# Mutating a nanobody against UPF0235 protein H0W35_04040

The target is UPF0235 protein H0W35_04040 from an Actinomycetes bacterium, or possibly one domain of it: MEGPSTRLRLRVSPGAPRSEIVGSHGEAWKVRVAAAPESGKANRAVADLLAATFEIPRARITIVNGKTSRDKTVVVEGLTSEVAGERLSVPAGAR

The starting nanobody, numbered sequentially along its chain, is: EVQLLESGGGLVQPGGSLRLSCAASGRTFSILSMGWFRQAPGKGREFVATIFWRSGSTYYGDSVKGRFTISRDNSKNTAYLQMNSLRAEDTAVYYCAAQLLKLTGNEVQPEPPYWGQGTQVTVSS

Folding the sequences together gives this model.
């Protein structure tokens, strides 16, 4: 059991012109992906989007729940929730 | 609480320009994106533009592409919407919106969207 990890809950919509985190869906992130609705392709697109967003290898991103569902839980290894939040955003008043 | 303070807007002739501003302030917060939606009388809300804070990536609704430009100033937590070549159909109340995030244990979650008070834009000959 090494290093920090961070969770994200996602509501994923396939078939978009580009992959992006678009907003909220309850307590989950609403995500659109540029992938066909097949679960394997959507899952790959989710992992690619998050890898690019967090600037990490895709291998550090695991869908731990919802591999065949629009409602997915993803674990990102090697990032604390604080660092993951910084990678998603720009903190106001920080530093 | 976080507040979105909007300014700009007003009455302008067709072909004219306006610049809207939206400043986020309040408690410590983290911005994922900011943007604008608009609503004309009797119509639903229409997406106008969004800018993602970290990357600077921008997105536009089809009806405004090429005429509107969204930008941001990270140091002021402010987004700007430059609206050029305005048309009568751009008449609407423009609402600034922000997607923020929060940390809950080892999870990163969205906050509910924040909305500005709305700014009237009227394009009339």
């Amino acid at each position: 059991m090494e290093g920090p990890s961070t969770r994200l809950r996602l509501r994923v919509s396939p078939g978009a012109p580009r992959s992006e985190i678009v907003g909220s869906h309850g307590e989950a992130w609403k995500v659109r992906v540029a992938a066909a609705p097949e679960s394997g392709k959507a899952n790959r697109a989710v992992a690619d989007l998050l890898a690019a967003t967090f600037e990490i290898p895709r291998a550090r991103i695991t869908i731990v729940n919802g591999k065949t569902s629009r409602d997915k839980t993803v674990v990102v290894e090697g990032l604390t929730s604080e660092v993951a939040g910084e990678r998603l955003s720009v903190p106001a008043g920080a530093r | 609480e976080v507040q979105l303070l909007e300014s700009g807007g007003g009455l302008v002739q067709p072909g004219g320009s306006l610049r809207l501003s939206c400043a986020a302030s309040g408690r410590t917060f983290s911005i994922l994106s900011m943007g604008w939606f608009r609503q004309a009388p009797g119509k639903g809300r229409e997406f106008v533009a969004t800018i993602f804070w970290r990357s600077g990536s921008t997105y536009y609704g089809d009806s405004v592409k090429g005429r509107f430009t969204i930008s941001r100033d990270n140091s002021k937590n402010t987004a700007y919407l430059q609206m050029n070549s305005l048309r009568a159909e751009d008449t609407a109340v423009y609402y600034c919106a922000a997607q923020l995030l929060k940390l809950t244990g080892n999870e990163v979650q969205p906050e509910p969207p924040y909305w500005g008070q709305g700014t009237q834009v009227t394009v009339s000959s």

Every structure and binding outcome here is a computational prediction, and none comes from an assay.

## CDR2, CDR3 and CDR1 side chains

How does a binder with Arg54 to Lys and Leu100 to Asp fare against the incumbent, the best design so far?

It is predicted to fare far worse than the incumbent, here the starting design, and the mutant has no reliable pose. Arg54 only grazes the target around Glu86 and Val90, and Leu100 only brushes the target's Trp29. Such light contacts do not explain so large a loss.

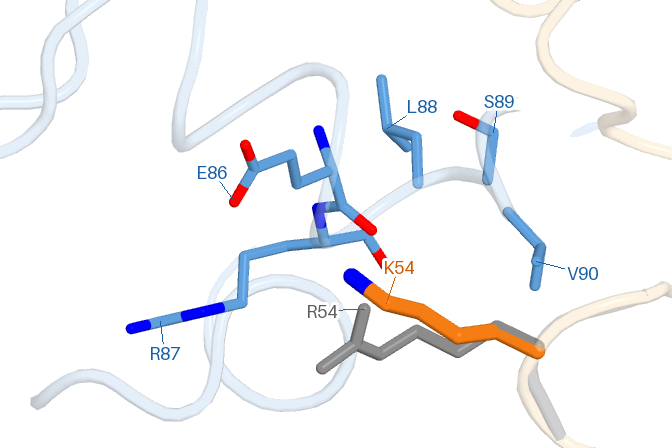
Arg54 to Lys, laid onto the earlier pose by target Glu86 to Val90, with the old side chain gray, the new one orange and target residues blue. Throughout, dashed lines are the polar contacts of just the one model drawn; a bond that most other predictions lack is treated as absent in the text.

Do Tyr59 to Arg and Glu107 to Asn compromise binding?

Yes, they are predicted to, and the mutant's placement is uncertain. In the incumbent, Tyr59 rests against the target's Arg18, while Glu107 lies against the target's Arg7 and Arg9, forming a salt bridge with the latter. Arginine at 59 could face a like charge, and neutral asparagine cannot make that bridge, so either mutation may be responsible.

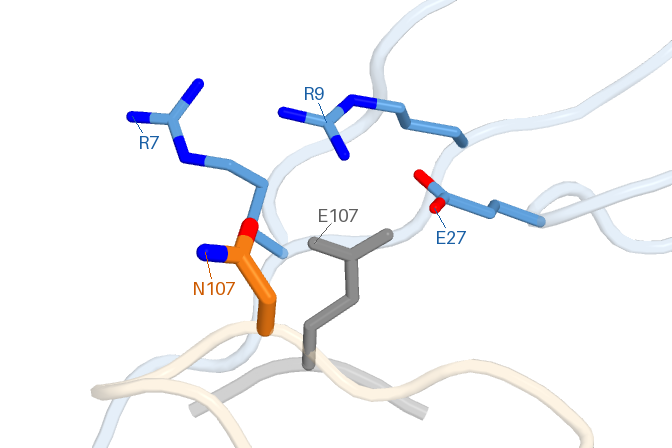
Glu107 to Asn, with target Arg7, Arg9 and Glu27.

Do Leu32 to Phe, Leu103 to Val and Asn106 to Leu push affinity up or down?

Down, by prediction, with no dependable pose. Leu32 hardly reaches the target, and Asn106 bonds to the target's Arg7 through backbone atoms that leucine also has. Leu103 covers the target's Ser81 and Glu82, which the shorter valine may reach less well, though the three effects cannot be separated.

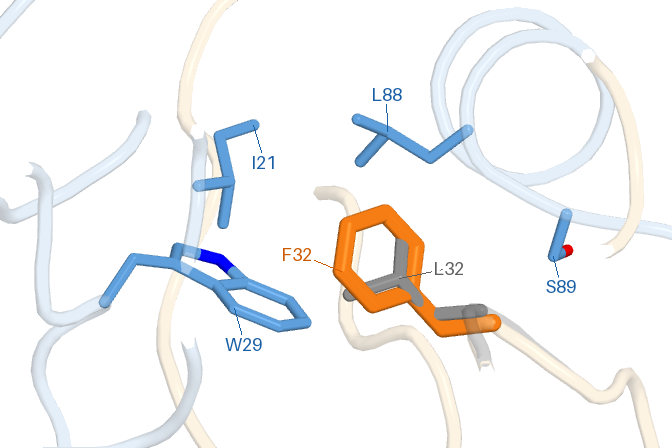
Leu32 to Phe, laid onto the earlier pose by target Ile21, Trp29, Leu88 and Ser89.

Do Leu32 to Lys and Phe52 to Val make this a weaker binder?

Yes, weaker in the model, and it sits differently. Lys32 now presses on the target's Ser89, which Leu32 only skimmed. Phe52 brushes the target's Glu20 and Ile21, whereas Val52 brushes the target's Val90. The new contact evidently does not make up for the rearrangement.

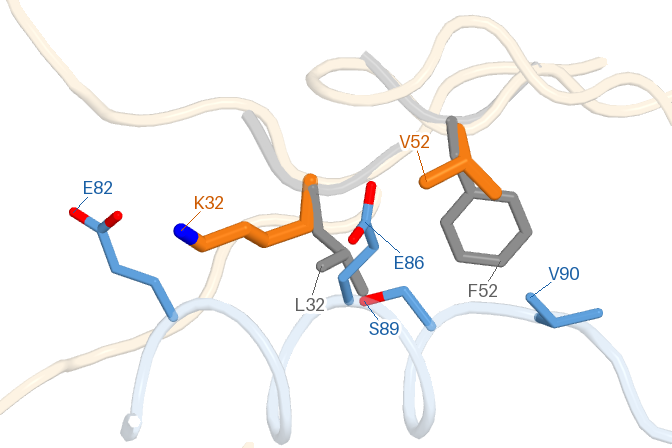
Leu32 to Lys and Phe52 to Val, with the old binder laid onto the new pose by target Glu82, Glu86, Ser89 and Val90.

## CDR3 and the surface around the target's Trp29

Imagine a mutant differing only by Leu101 to Ile, Glu107 to Pro and Pro110 to Asn. How would its affinity compare?

Its predicted affinity is far lower, and no pose is convincing. Leu101 nestles against the target's Trp29, Gly85 and Leu88, and Pro110 against the target's Ser24, Glu27, Ala28 and Trp29. The mutations reshape one of these nonpolar side chains, make the other polar and remove the charge that pairs with the target's Arg9. Any of these could hurt.

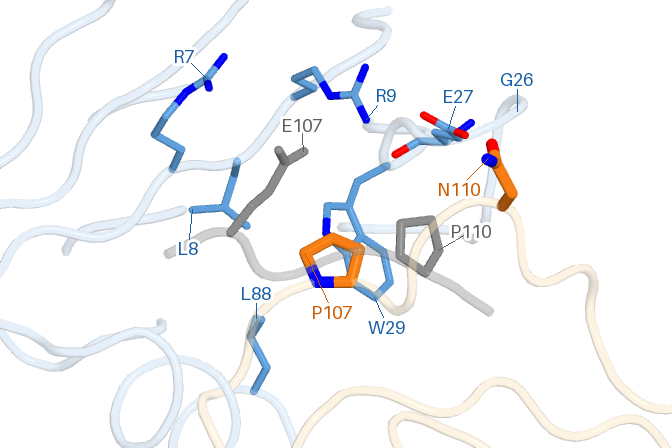
Pro110 to Asn and Glu107 to Pro, laid onto the earlier pose near target Arg7, Arg9, Glu27 and Trp29.

In which direction do Arg54 to Ala and Leu101 to Gln push binding?

Downward, in the prediction, without a settled pose. Arg54 has little contact to lose, but glutamine would bring a polar amide to the greasy patch that Leu101 covers at the target's Trp29 and Leu88. That is a plausible cause, though not an isolated one.

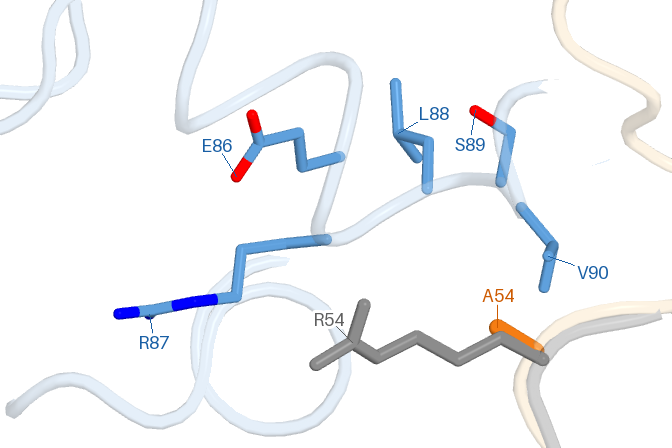
Arg54 to Ala, laid onto the earlier pose by target Glu86 to Val90.

How does the mutant with Leu101 to Ile, Asn106 to Tyr and Gln109 to Glu fare?

It is predicted to fare worse, and it cannot be placed reliably. Asn106 binds through its backbone, and Gln109 only grazes the target's Arg9, Glu27 and Trp29. All three mutants at position 101 have now lost ground, which suggests that leucine's shape suits the patch by the target's Trp29, although each carried other mutations.

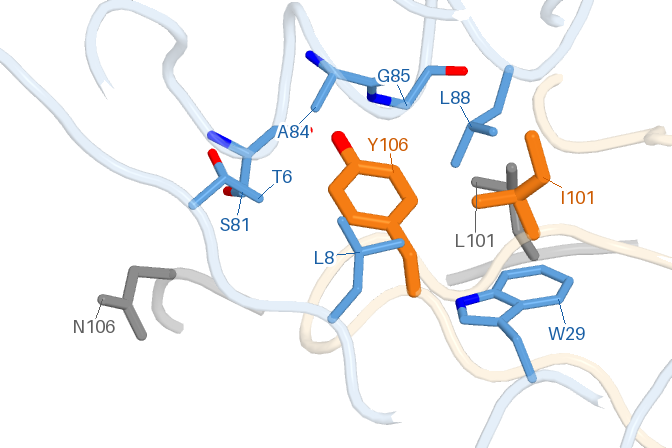
Asn106 to Tyr and Leu101 to Ile, laid onto the earlier pose near target Thr6, Trp29, Gly85 and Leu88.

Do Ser57 to Arg, Gln99 to Leu and Gly105 to Pro compromise binding?

No, they bring a large predicted improvement, and all three pass into the new incumbent. The pose shifts. Gln99 lay against the target's Gly23 and Trp29 and bonded to its Ser24 backbone, whereas Leu99 rests on the target's Ser89. Pro105 only skims the target's Ser5 and Ser81, without the hydrogen bond Gly105 made to the latter. Position 57, previously out of steady contact, now puts a like charge near the target's Arg87.

The benefit may come from the new seating, perhaps helped by proline stiffening the loop. The binder's Phe47, Thr50 and Arg54 gain contacts with the target's Gly93, Pro91 and Glu82, respectively, although Glu107 stops resting on the target's Arg9.

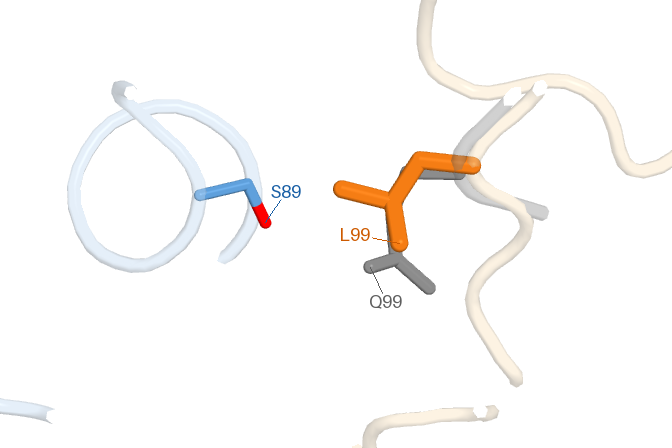
Gln99 to Leu, with the old binder laid onto the new pose by target Ser89.

Do Val108 to Leu, Gln109 to Leu and Pro110 to Ile push affinity up or down?

Down, as modelled. Leu108 reaches further, to the target's Leu8 and Ala84, but lacks Val108's backbone hydrogen bond to the target's Trp29. Leu109 meets the target's Glu27 as glutamine did. Ile110 keeps only Trp29 of Pro110's target partners, and Leu101 leaves that ring, so the added bulk seems to disturb a close fit.

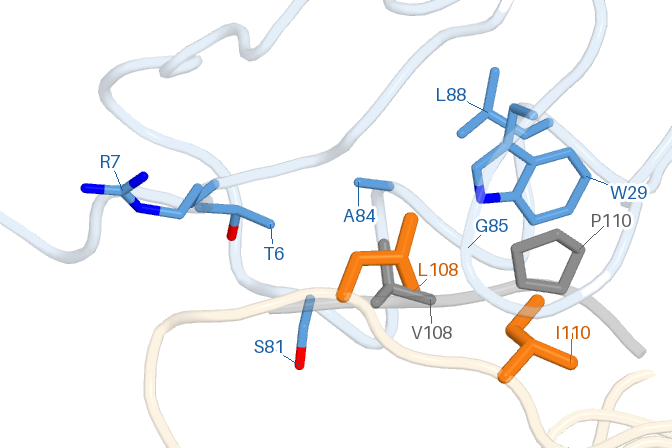
Val108 to Leu and Pro110 to Ile, near target Arg7, Trp29, Ala84 and Gly85.

## CDR2 and CDR1 along the target's helix

Do Thr50 to Arg and Arg54 to Lys make this a weaker binder?

Yes, far weaker by prediction. Lys54 preserves Arg54's salt bridge with the target's Glu82. Arg50 trades Thr50's contact with the target's Pro91 for a hydrogen bond to the target's Ser89 backbone, while the binder's Phe47 and Val108 each lose a contact. A long, charged residue may fit poorly at 50, but Lys54 has also appeared in an earlier steep decline.

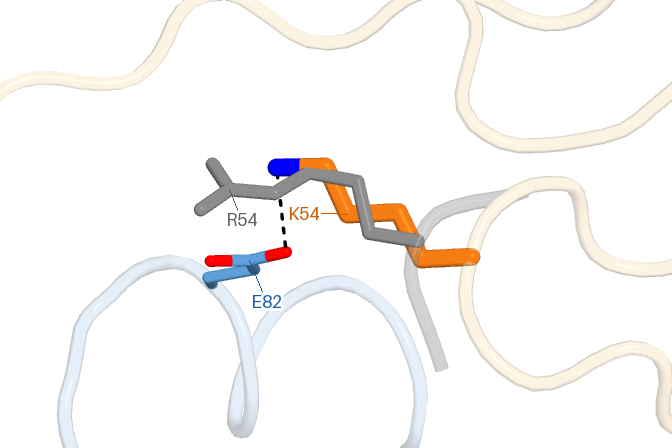
Arg54 to Lys, with target Glu82.

Imagine the incumbent with Phe52 to Tyr, Ser55 to His and Pro110 to Arg. How would its affinity compare?

It is expected to be far lower, and no trustworthy pose emerges. Phe52 now lies across the target's Glu86, Ser89 and Val90, Ser55 hydrogen-bonds to that Glu86, and Pro110 fits beside the target's Trp29. Each replacement is larger, so crowding is plausible at any of the three sites.

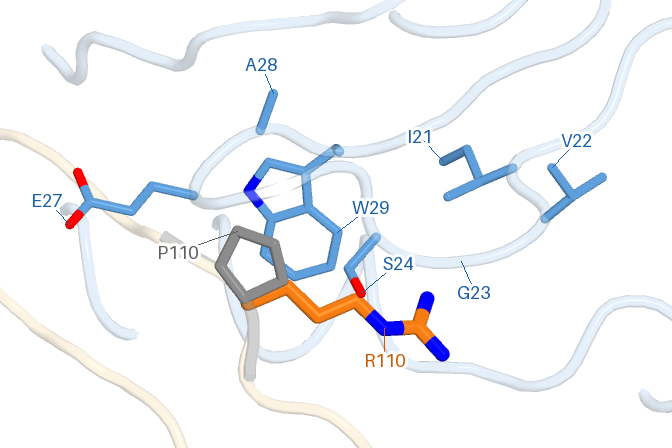
Pro110 to Arg, near target Ser24, Glu27, Ala28 and Trp29.

In which direction do Phe52 to Leu and Gln109 to Phe push binding?

Steeply downward, according to the model. Leu52 keeps the target's Glu86 and Val90 but misses its Ser89, while Phe109 retains the contact with the target's Glu27. New hydrogen bonds appear elsewhere, yet Leu101 leaves the target's Trp29 and Leu103 leaves its Ser81. That lost packing may outweigh the polar gains.

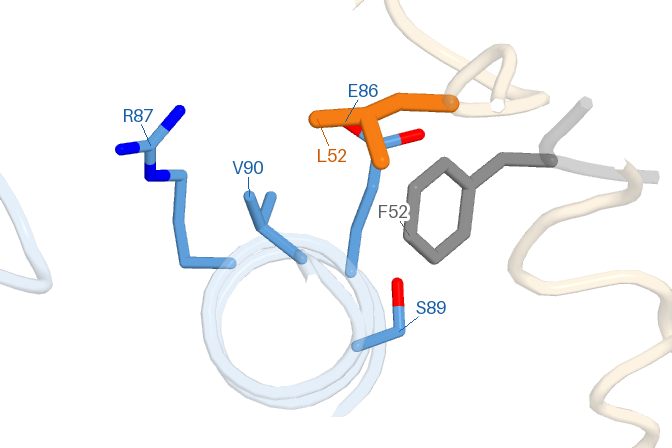
Phe52 to Leu, with target Glu86, Arg87, Ser89 and Val90.

How does the mutant with Ile31 to Leu and Leu32 to Phe fare?

It is predicted to fare better and becomes the incumbent with both mutations. Neither residue at 31 touches the target steadily. Phe32 extends Leu32's contact with the target's Glu86 to Gly85, where the absence of a side chain leaves room for a flat ring. This may explain the gain, despite contacts lost by Phe47, Thr50 and Val108. The earlier mutant carrying Phe32 had different companion mutations and came from a differently seated parent.

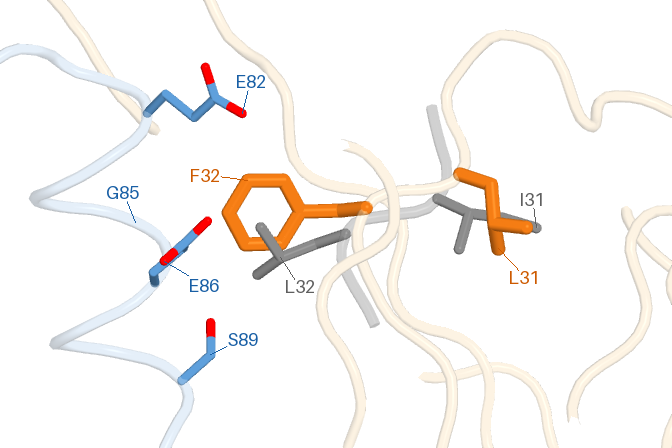
Leu32 to Phe and Ile31 to Leu, with target Glu82, Gly85, Glu86 and Ser89.

## The loops at the target's strand and helix

Do Glu107 to Trp and Pro112 to Met compromise binding?

Yes, the prediction is that they do. Trp107 spreads over the target's Arg7, Leu8, Arg9 and Thr73, but gives up the salt bridge Glu107 now makes with Arg7. Met112, like proline, only brushes the target's Ser24. Broader contact seems a poor substitute for charge pairing here.

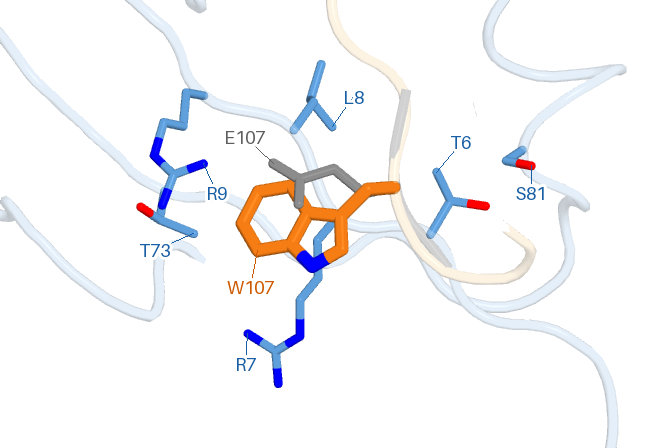
Glu107 to Trp, with target Thr6 to Arg9, Thr73 and Ser81.

Do Asn106 to Gln and Val108 to Glu push affinity up or down?

Far down, by prediction, and the pose shifts. Asn106 pairs with the backbone of the target's Arg7, while Val108 sits on the target's Gly85 and bonds to its Trp29. Neither replacement holds a steady contact, and Leu101 also comes off both Trp29 and Gly85. A charge at the snug position 108 may dislodge the loop.

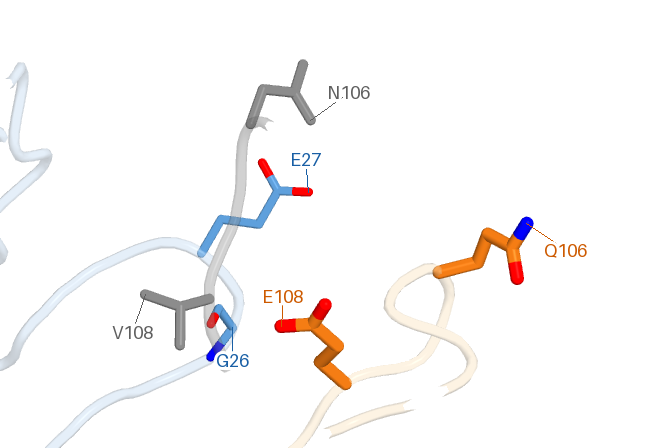
Val108 to Glu and Asn106 to Gln, with the old binder laid onto the new pose by target Gly26 and Glu27.

Do Phe52 to Tyr and Val108 to Trp make this a weaker binder?

Yes, it is modelled as far weaker, with no credible pose. Tyrosine adds a hydroxyl to the ring lying on the target's Glu86, Ser89 and Val90. Tryptophan is much bulkier than the valine between the target's Trp29 and Gly85. Every larger residue tried at 108 accompanies a loss, suggesting limited room.

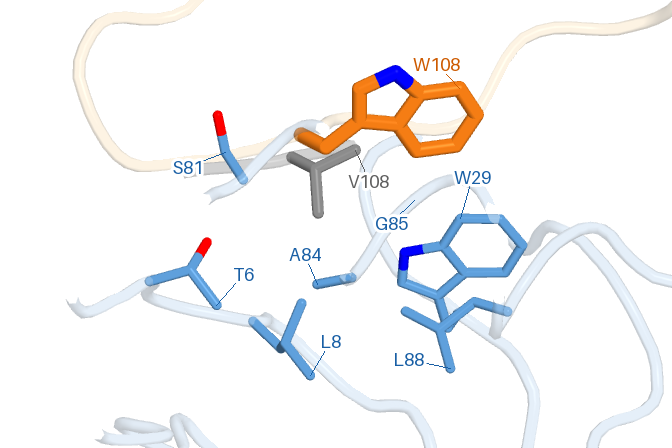
Val108 to Trp, near target Leu8, Trp29, Ala84, Gly85 and Leu88.

Imagine the incumbent with Phe32 to Tyr and Glu107 to Asp. How would its affinity compare?

Its computed affinity is lower. Tyr32 keeps the ring's contacts and adds hydrogen bonds to the backbone of the target's Glu82 and Glu86. Asp107, one carbon shorter than glutamate, loses the salt bridge and only grazes the target's Arg7. Reach therefore appears to matter at 107 as well as charge.

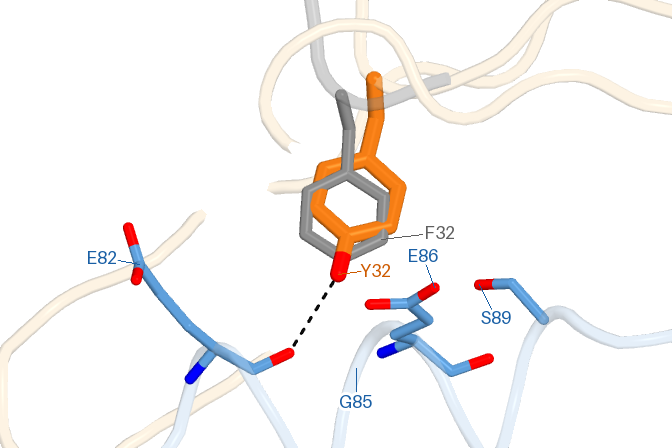
Phe32 to Tyr, with target Glu82, Gly85, Glu86 and Ser89.

In which direction do Trp53 to Leu and Leu103 to Ile push binding?

Upward, in the prediction, and both are kept. Position 53 has no steady target contact before or after. Ile103 rests on the target's Ser81 and Glu82, where Leu103 meets only Ser81. The binder's Phe32 also reaches that Glu82, Thr50 regains the target's Pro91, and Pro105 hydrogen-bonds to the target's Ser81 through its backbone. The binder may sit more snugly on the helix, though neither mutation is tested alone.

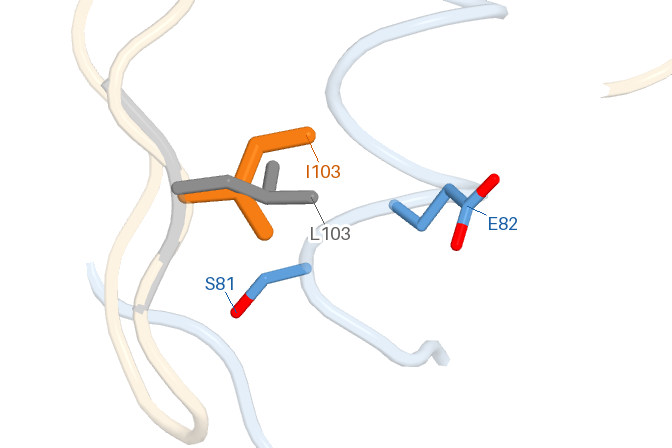
Leu103 to Ile, with target Ser81 and Glu82.

## What this target wants from a binder

This last mutant is the best overall, predicted to bind far better than the start and with a confidently modelled interface. It carries Ile31 to Leu, Leu32 to Phe, Trp53 to Leu, Ser57 to Arg, Gln99 to Leu, Leu103 to Ile and Gly105 to Pro.

Its sequence is: EVQLLESGGGLVQPGGSLRLSCAASGRTFSLFSMGWFRQAPGKGREFVATIFLRSGRTYYGDSVKGRFTISRDNSKNTAYLQMNSLRAEDTAVYYCAALLLKITPNEVQPEPPYWGQGTQVTVSS

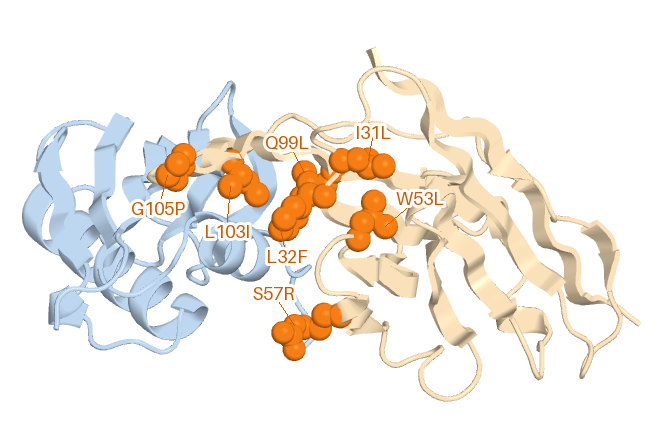
The final complex, with the target pale blue, the binder pale orange and the side chains that differ from the start as orange spheres.

The predictions favor a CDR3 that pairs backbone to backbone with the target's Arg7 through Asn106 and Val108. Between these, glutamate at 107 has the charge and length to form salt bridges with the target's Arg7 and Arg9. Around the target's Trp29, they favor closely fitting nonpolar residues: the binder's Leu101, Val108 and Pro110.

Along the target's helix, from Ser81 to Ser89, the favored cover is phenylalanine at binder positions 32 and 52, leucine at 99 and isoleucine at 103. The binder's Ser55 and Arg57 meet the target's Glu86 with a hydrogen bond and a salt bridge. Beyond the helix, the binder's Phe47, Thr50 and Tyr59 cover the target's Val90, Pro91 and Ala94.

Since mutations always came in groups, the cautions are inferences. The predictions disfavor bulk or charge at binder positions 108 and 110, a shorter or neutral residue at 107, and replacement of Phe52, Arg54 or Leu101. Extra hydrogen bonds or broader contacts do not appear to repay the loss of the salt bridge at 107 or the packing around the target's Trp29.